Side-chain changes in a minibinder against a Fromanvirus helix-turn-helix protein

The target was a Fromanvirus helix-turn-helix DNA binding domain protein, with this sequence: MTAMLDVRPRARSTDPEASHDAAARLSTADTHCRALLEAFAVVAPEALTDVEAAELIGMDRVEAGRRGADLRAKGLIRWVLDRESGKPVRRYMESTGRRCGISKVTEQGLAFLAS

The starting design was a 94-residue minibinder: HLKSESEDDRDRKRYYLKQLKKQLKFLNRRYSEGKLPESDEAEKKKDELVKKLDRLKENDGSIKEMAKLFLEFYRFAKKFMSKENFAEFIEMLQ

This is the structural model for those sequences.
């Protein structure tokens, strides 16, 4: 809860809380993101859906969707796009009854795992 | 030409098997170069990976089984290789 406090000090424009909170969130999620990244990496250069990656490492599907979005935002995996349409290539997932996008590990993702 | 699901699965299996063989070849080379530990644990695990790959080849293993074996190869490499050799293993995944 961001307190609506009546404390408004003179502005020192150092507000590192957002940076610290993001780092703490990444540190907490880093174990899950790293595990999911490993799932995508081990089949390189082939692609997996988030559901396939989750099944491989025993991660909850909802969490894998969130961590997959985090990995894409960081550039560690990327959607496979159809060259003609520019839209994500999809794979039918019998377990969900849906067509899901597939992702590949990036060179940055592999470098992260090698470090 | 859109692939059917059965054609996609066949292509994925062929590719996965090719890559698993490539990873085993890499491990065998590092072992012969003295770059893997000679511990009983590492040798036993390597032998288990070879047997699992052989069974997958003989029994037309599923995509899921092949993916799990990839993960086992990765975990073996991460546990038993030096940082430099592990980085080379990762580069091989290109």
């Amino acid at each position: 809860m961001t307190a609506m406090l009546d404390v408004r000090p003179r502005a020192r424009s150092t507000d590192p809380e957002a940076s610290h909170d993001a780092a703490a969130r990444l540190s907490t999620a880093d174990t899950h993101c790293r595990a999911l990244l490993e799932a995508f990496a081990v089949v390189a250069p082939e692609a997996l859906t988030d559901v396939e990656a989750a099944e491989l490492i025993g991660m909850d599907r909802v969490e894998a969707g969130r961590r997959g979005a985090d990995l894409r935002a960081k550039g560690l995996i990327r959607w496979v796009l159809d060259r003609e349409s520019g839209k994500p290539v999809r794979r039918y997932m019998e377990s969900t009854g849906r067509r899901c996008g597939i992702s590949k590990v990036t060179e940055q993702g592999l470098a992260f795992l090698a470090s | 030409h859109l692939k059917s699901e059965s054609e996609d699965d066949r292509d994925r299996k062929r590719y996965y098997l090719k890559q698993l063989k490539k990873q085993l070849k890499f491990l065998n080379r590092r072992y012969s170069e003295g770059k893997l530990p000679e511990s009983d644990e590492a040798e036993k695990k390597k032998d288990e990976l070879v047997k699992k790959l052989d069974r997958l080849k003989e029994n037309d293993g599923s995509i899921k089984e092949m993916a799990k074996l990839f993960l086992e190869f990765y975990r073996f490499a991460k546990k038993f290789m030096s940082k430099e050799n592990f980085a080379e293993f990762i580069e091989m995944l290109q």

The site was a hydrophobic patch on the target (Ala41, Val42, Val43, Leu56, Leu110, Ala114) bordered by charged residues (Arg34, Glu38, Glu46, Glu52, Glu55, Arg91). Binder helix 1 lay by the target's Glu46, Glu52 and Arg91, helix 3 crossed its Glu38, Val42 and Leu56, and helix 4 covered its Leu110 and Ala114.

All structures and binding outcomes here were predicted by computer, not measured. Each variant was made from, and compared with, the best design so far, called the baseline. Changes are always in the binder, and the partners they contact are always in the target.

Predicted affinity after Arg12Gln, Tyr16Asn and Gln94Leu stood far below that of the starting design. In helix 1, Arg12 had formed a salt bridge with the target's Glu52 and lain against Arg91, while Tyr16 had covered Val43 and Glu46. The terminal Gln94 had rested on Leu110. No reliable complex emerged, so the new contacts were unknown, but losing both a charge and a ring from helix 1 was a plausible cause.

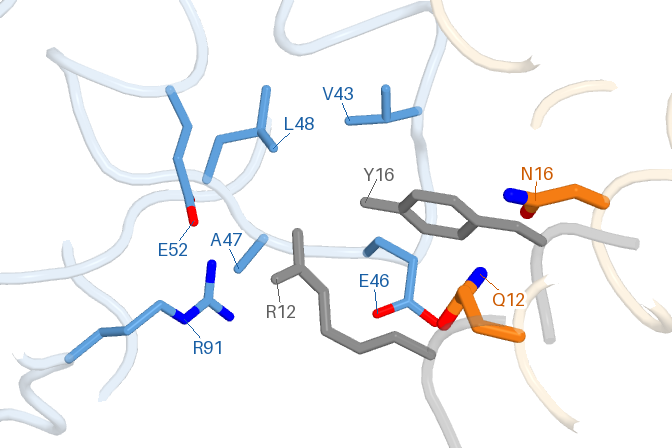
Arg12Gln and Tyr16Asn near the target's Val43, Glu46, Glu52 and Arg91, with old side chains gray, new ones orange and target residues blue. Here and below, any dashes link polar atoms that lie close in one sampled model; some don't hold up in repeat predictions, and the text doesn't count them.

Introduced together, Glu5Gln, Phe70Leu and Ile90Val gave a greatly improved predicted affinity. In helix 3, Phe70 had contacted the target's Val42, whereas Leu70 reached Val43 too. In helix 4, Val90 kept isoleucine's contacts with Leu110 and Ala114, and Gln5 still only grazed Tyr92. The binder's Leu71 also gained Val42, and its Leu93 gained Ala41. Smaller hydrophobic side chains may have let the helices settle closer, though no change was tested alone. This variant became the baseline.

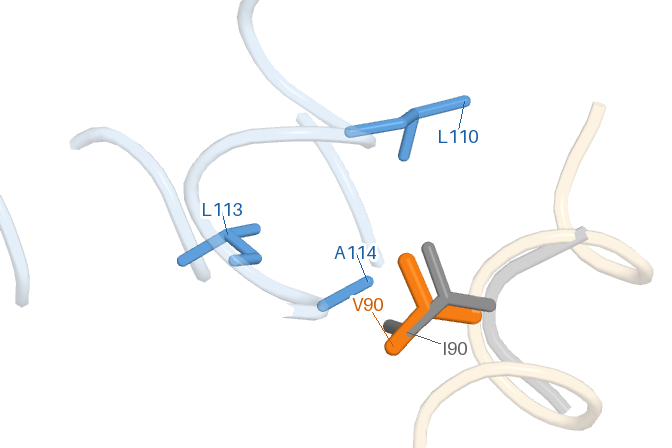
Ile90Val beside the target's Leu110, Leu113 and Ala114.

Our calculations indicated that Tyr15Trp, Tyr16Val and Leu93Phe strongly disfavored complex formation. Trp15 lay on the target's Glu46 as tyrosine had, but Val16 no longer reached Val43 or Glu46. Phe93 added Val42 to leucine's partners, Ala41 and Leu110, while the binder's Leu71 lost Leu56. The short valine probably left a gap, and the larger ring at 93 may have displaced helix 3.

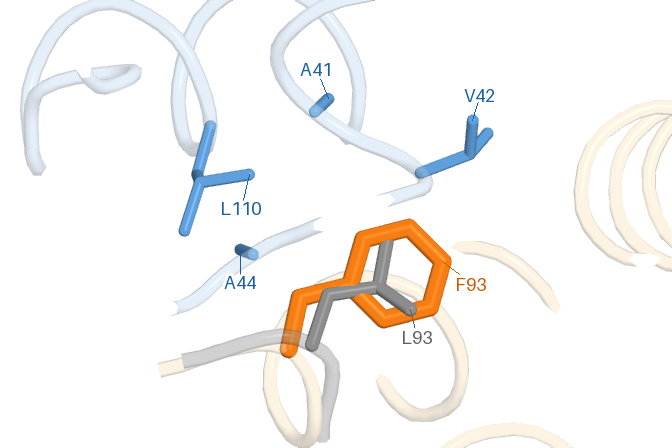
Leu93Phe among the target's Ala41, Val42, Ala44 and Leu110.

Gln5Arg, Val90Ser and Gln94Phe were expected to weaken binding greatly. Arg5 only brushed the target's Tyr92 and Glu94. Ser90, small and polar, gave up valine's hold on Leu110 and Ala114, while Phe94 touched Ala41 as well as Leu110. The binder's Leu93 lost Ala41, Leu70 lost Val43, and Tyr74 lost its hydrogen bond to Glu38, suggesting that a disturbance in helix 4 had spread to helix 3.

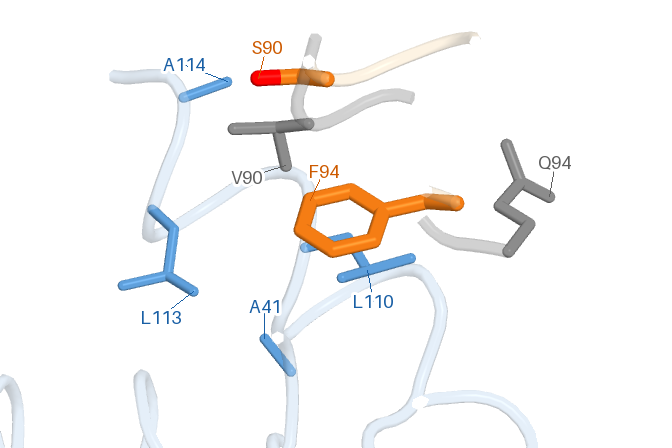
Gln94Phe and Val90Ser near the target's Ala41, Leu110, Leu113 and Ala114.

Engineered into the baseline, Gln19Met, Lys64Glu and Leu93Val loosened predicted binding. Methionine could not replace Gln19's hydrogen bond to the backbone of the target's Ala44, and the charge reversal at 64, in helix 3, removed a salt bridge with Glu55. Val93 kept Leu110 but traded Ala41 for Ala44, perhaps filling that hydrophobic spot less well than leucine.

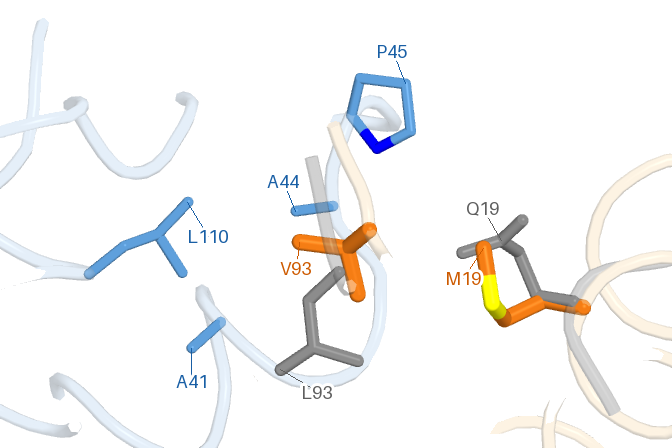
Leu93Val and Gln19Met near the target's Ala41, Ala44, Pro45 and Leu110.

With Gln5Val, Leu71Asp and Ala87Ile, the binder was predicted to underperform the baseline. Val5 lost a faint contact with the target's Tyr92, and Ile87 met Ala114 more firmly than alanine had. Asp71 scarcely touched leucine's partners, Val42 and Leu56, and the binder's Ala67 and Leu70 lost Leu56 and Val42, respectively. A carboxylate probably suited this nonpolar surface poorly. New polar links, from Lys68 to the target's Leu56 backbone and from Arg75 to its Glu38, did not compensate.

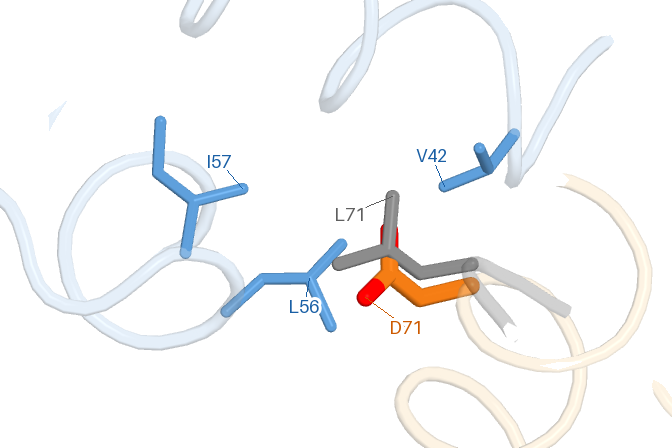
Leu71Asp facing the target's Val42, Leu56 and Ile57.

Computed affinity after Tyr16Lys, Leu71Val and Gln94Ile fell far below the baseline's. Lys16 swapped the ring's packing for a salt bridge with the target's Glu46. The binder's Arg12 also turned to Glu46, leaving Glu52 and Arg91, and its Asp8 lost a salt bridge with Arg91. Val71 kept Leu56 but not Val42, and Ile94 stayed on Leu110. The new charge pairs seemed to come at the expense of the existing network.

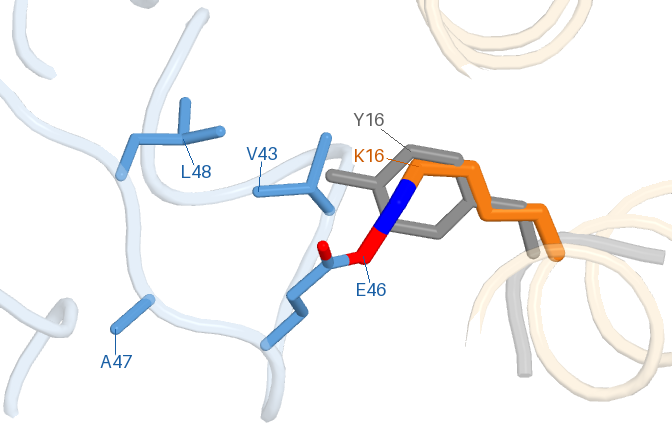
Tyr16Lys beside the target's Val43, Glu46, Ala47 and Leu48.

Placed in helix 3, Lys64Met, Leu70Pro and Lys78Ile gave a severely compromised predicted affinity. Met64 replaced the salt bridge to the target's Glu55 with packing against Glu52, Glu55 and Leu56, and Ile78 lost lysine's bridge to Glu38. Pro70 retained only Val42, and the binder's Leu93 left Ala41 and Leu110. Proline lacks the backbone NH that a helix needs, so it may have distorted this central helix.

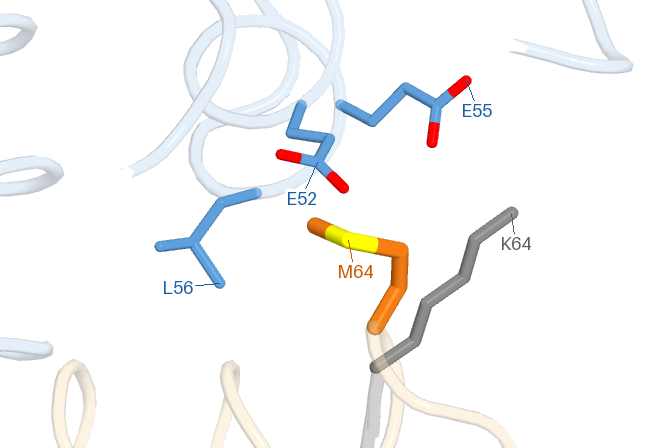
Lys64Met near the target's Glu52, Glu55 and Leu56.

The calculations indicated that Arg12Phe, Leu71Gln and Tyr74Arg heavily disfavored the complex. No dependable pose remained to inspect. Phenylalanine could not reproduce Arg12's salt bridge with the target's Glu52, and glutamine was a polar substitute for a leucine on Val42 and Leu56. In helix 3, Tyr74 had both hydrogen-bonded to Glu38 and lain against Glu38 and Val42, a double role that arginine might fill poorly.

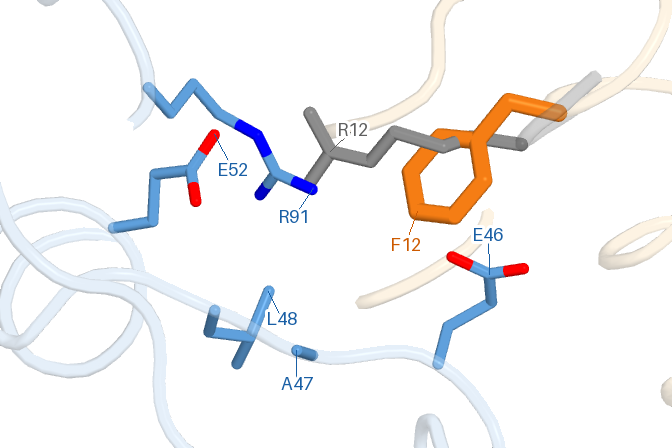
Arg12Phe, with the variant laid onto the earlier design's pose, near the target's Glu46, Glu52 and Arg91.

Arg12Trp, Tyr15His and Lys78Tyr were expected to make binding much weaker. The binder shifted on the target. Trp12 lay on Val43 and Leu48 instead of pairing with Glu52, and His15 left Glu46 to hydrogen-bond with the Val43 and Ala44 backbone. Tyr78 moved from lysine's partner, Glu38, to Ala111, Ala114 and Ser115. The bridges from the binder's Asp8 and Lys64 also broke, suggesting that the replaced charges had helped set its position.

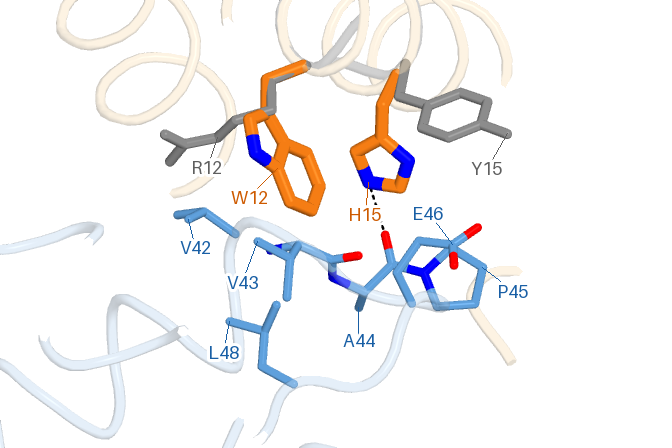
Arg12Trp and Tyr15His, with the old binder laid onto the new pose, near the target's Val43, Ala44, Glu46 and Leu48.

Built into the baseline, Lys78Gly, Val90Ile and Leu93Val loosened modelled binding. Gly78 lost the salt bridge with the target's Glu38, along with an unfavorable approach to Arg34, and glycine tends to destabilize helices. Ile90 kept valine's partners, Leu110 and Ala114. Val93 lost Leu110 and only skimmed Ala41, Ala44 and Pro45, again suggesting too short a reach.

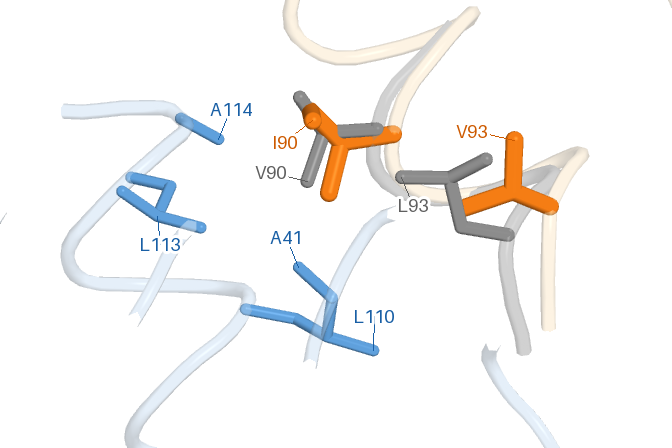
Leu93Val and Val90Ile near the target's Ala41, Leu110, Leu113 and Ala114.

Carrying Tyr74Ile, Lys83Asp and Gln94Phe, the binder was predicted to fall far short of the baseline. The complex could not be modelled with confidence. Isoleucine lacked both the ring and the hydroxyl that Tyr74 had presented to the target's Glu38 and Val42. That seemed a likelier cause than replacing Lys83 in helix 4, which had merely grazed Ser115, although the bulky Phe94 may also have contributed.

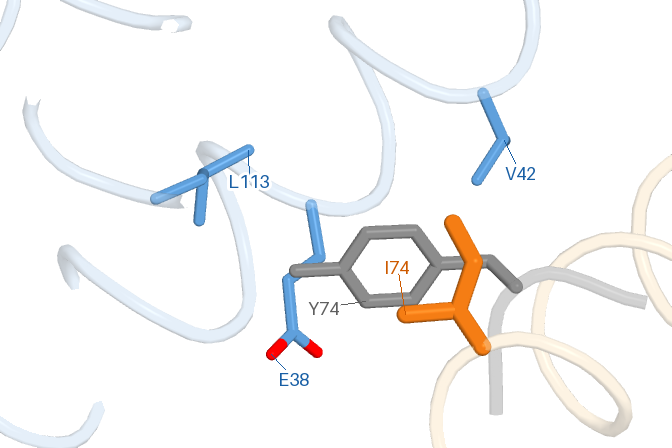
Tyr74Ile near the target's Glu38, Val42 and Leu113.

Predicted affinity after Gln23Ile, Phe86Leu and Leu93Ile stood far beneath that of the baseline. Gln23 and Phe86 had only brushed the target's Val42 and Leu113, but Leu93 had sat on Ala41 and Leu110. None of the replacements held a steady contact. The binder's Leu70 also lost Val42 and Val43, and Tyr74 lost its hydrogen bond. Isoleucine branches closer to the backbone than leucine and may have fitted badly, or the other changes may have altered the binder's own packing.

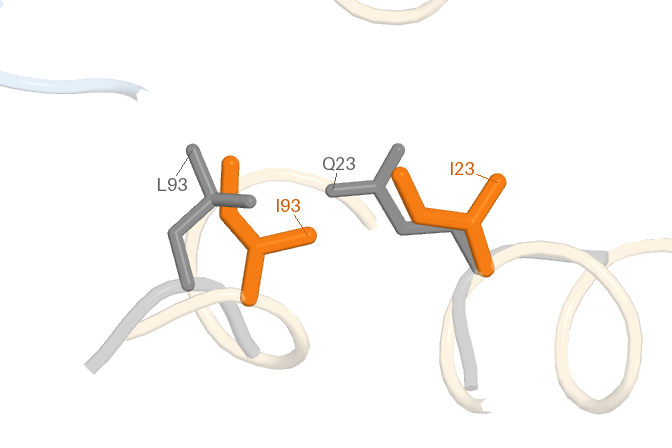
Leu93Ile and Gln23Ile, with the old binder laid onto the new pose and no target residue close enough to draw.

Introduced into the binder, Gln5Glu, Lys83Arg and Leu93Val gave a reduced computed affinity. Glu5 lay more firmly on the target's Tyr92 but brought a like charge near its Glu94. Arg83 grazed Ala114 in place of Ser115, and Val93 kept only faint contacts with Ala41, Ala44, Pro45 and Leu110. Valine at 93 had now accompanied a loss with different companion changes each time, making it the likely common cause.

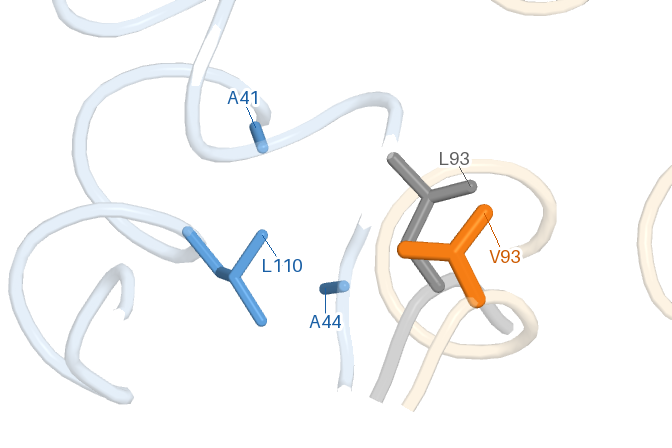
Leu93Val beside the target's Ala41, Ala44 and Leu110.

Our calculations indicated that Tyr15Phe, Tyr16Phe and Lys64Glu were about neutral toward complex formation. Phe16 kept tyrosine's contacts with the target's Val43 and Glu46, suggesting that the ring mattered more than the hydroxyl. Phe15 extended from Glu46 to Ala44 and Pro45. Glu64 again lost the bridge to Glu55, which was therefore either dispensable or offset by the added packing. The baseline was kept.

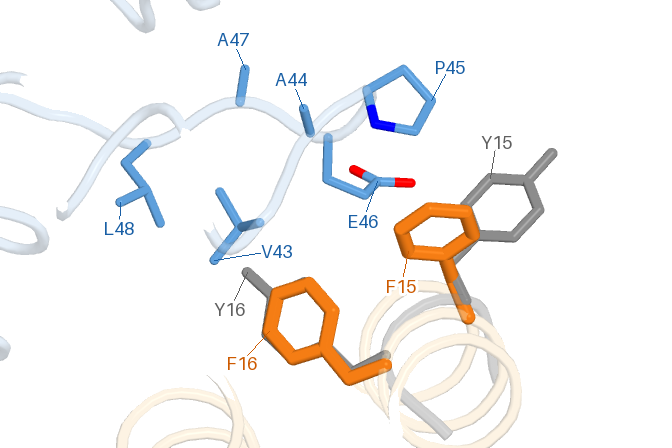
Tyr15Phe and Tyr16Phe near the target's Val43, Ala44, Pro45 and Glu46.

Asp8Glu, Tyr16Leu and Leu70Ile were expected to weaken binding sharply. In helix 1, Glu8 preserved the salt bridge with the target's Arg91, but Leu16 kept only Val43, losing Glu46. Ile70 held Val42 without Val43. The binder's Lys64 lost Glu55, and its Leu93 lost Ala41 and Leu110. Hydrophobicity alone apparently did not suffice, and side-chain shape probably mattered at 16, 70 or both.

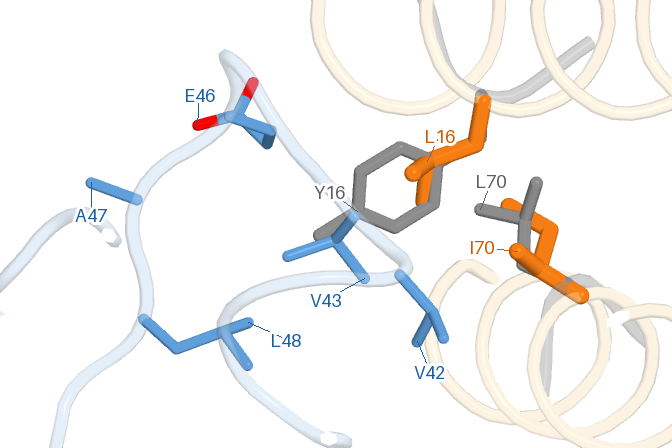
Tyr16Leu and Leu70Ile near the target's Val42, Val43, Glu46 and Leu48.

Engineered into the baseline, Tyr15Asn, Gln19Ser and Gln94Ser tightened predicted binding. Asn15 stayed against the target's Glu46 and added a hydrogen bond to it, and the binder's Arg12 gained contact with Glu46 too. Ser19 gave up the hydrogen bond to the Ala44 backbone, and Ser94 only grazed Leu110. An amide donor facing a carboxylate plausibly explained the gain, though it was not isolated. These changes were carried forward.

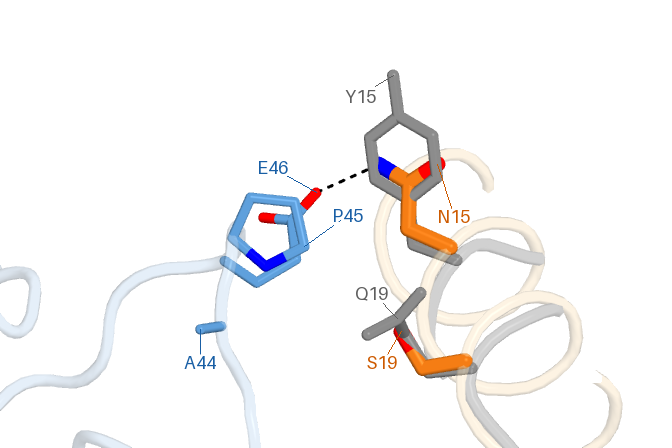
Tyr15Asn and Gln19Ser beside the target's Ala44, Pro45 and Glu46.

That variant was the best overall, with a confidently modelled interface and predicted binding far better than at the start. It combined Glu5Gln, Tyr15Asn, Gln19Ser, Phe70Leu, Ile90Val and Gln94Ser: HLKSQSEDDRDRKRNYLKSLKKQLKFLNRRYSEGKLPESDEAEKKKDELVKKLDRLKENDGSIKEMAKLLLEFYRFAKKFMSKENFAEFVEMLS

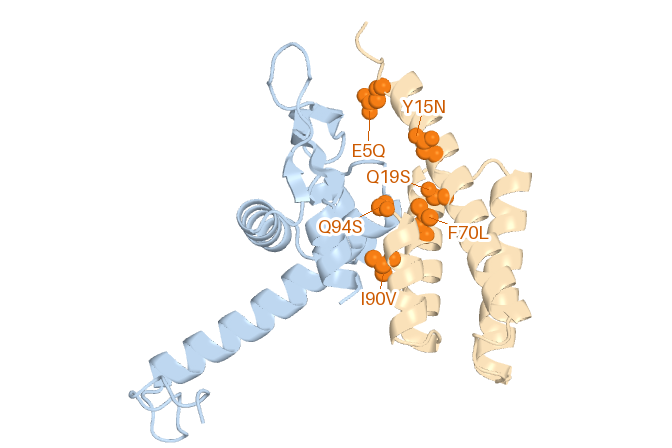
The final complex, with the target pale blue, the binder pale orange and side chains that differ from the start as orange spheres.

Although changes were only tested in groups, the predictions favored well-fitted aliphatic side chains on the target's hydrophobic patch. These were binder Leu70 on Val42 and Val43, Leu71 on Val42 and Leu56, Val90 on Leu110 and Ala114, and Leu93 on Ala41 and Leu110. Around them, the predictions favored an aromatic ring at binder position 16 over Val43 and Glu46, tyrosine at 74 against Glu38, and asparagine at 15 donating a hydrogen bond to Glu46. The best design also kept salt bridges from its Asp8, Arg12 and Lys78 to the target's Arg91, Glu52 and Glu38, while the bridge from Lys64 appeared less important.

Predicted binding fell in every variant that replaced binder Arg12, Leu71, Tyr74, Lys78 or Leu93, or removed the ring at 16. The predictions also argued against proline or isoleucine at 70, serine at 90, and bulky hydrophobic residues at 94, where a small polar one sufficed.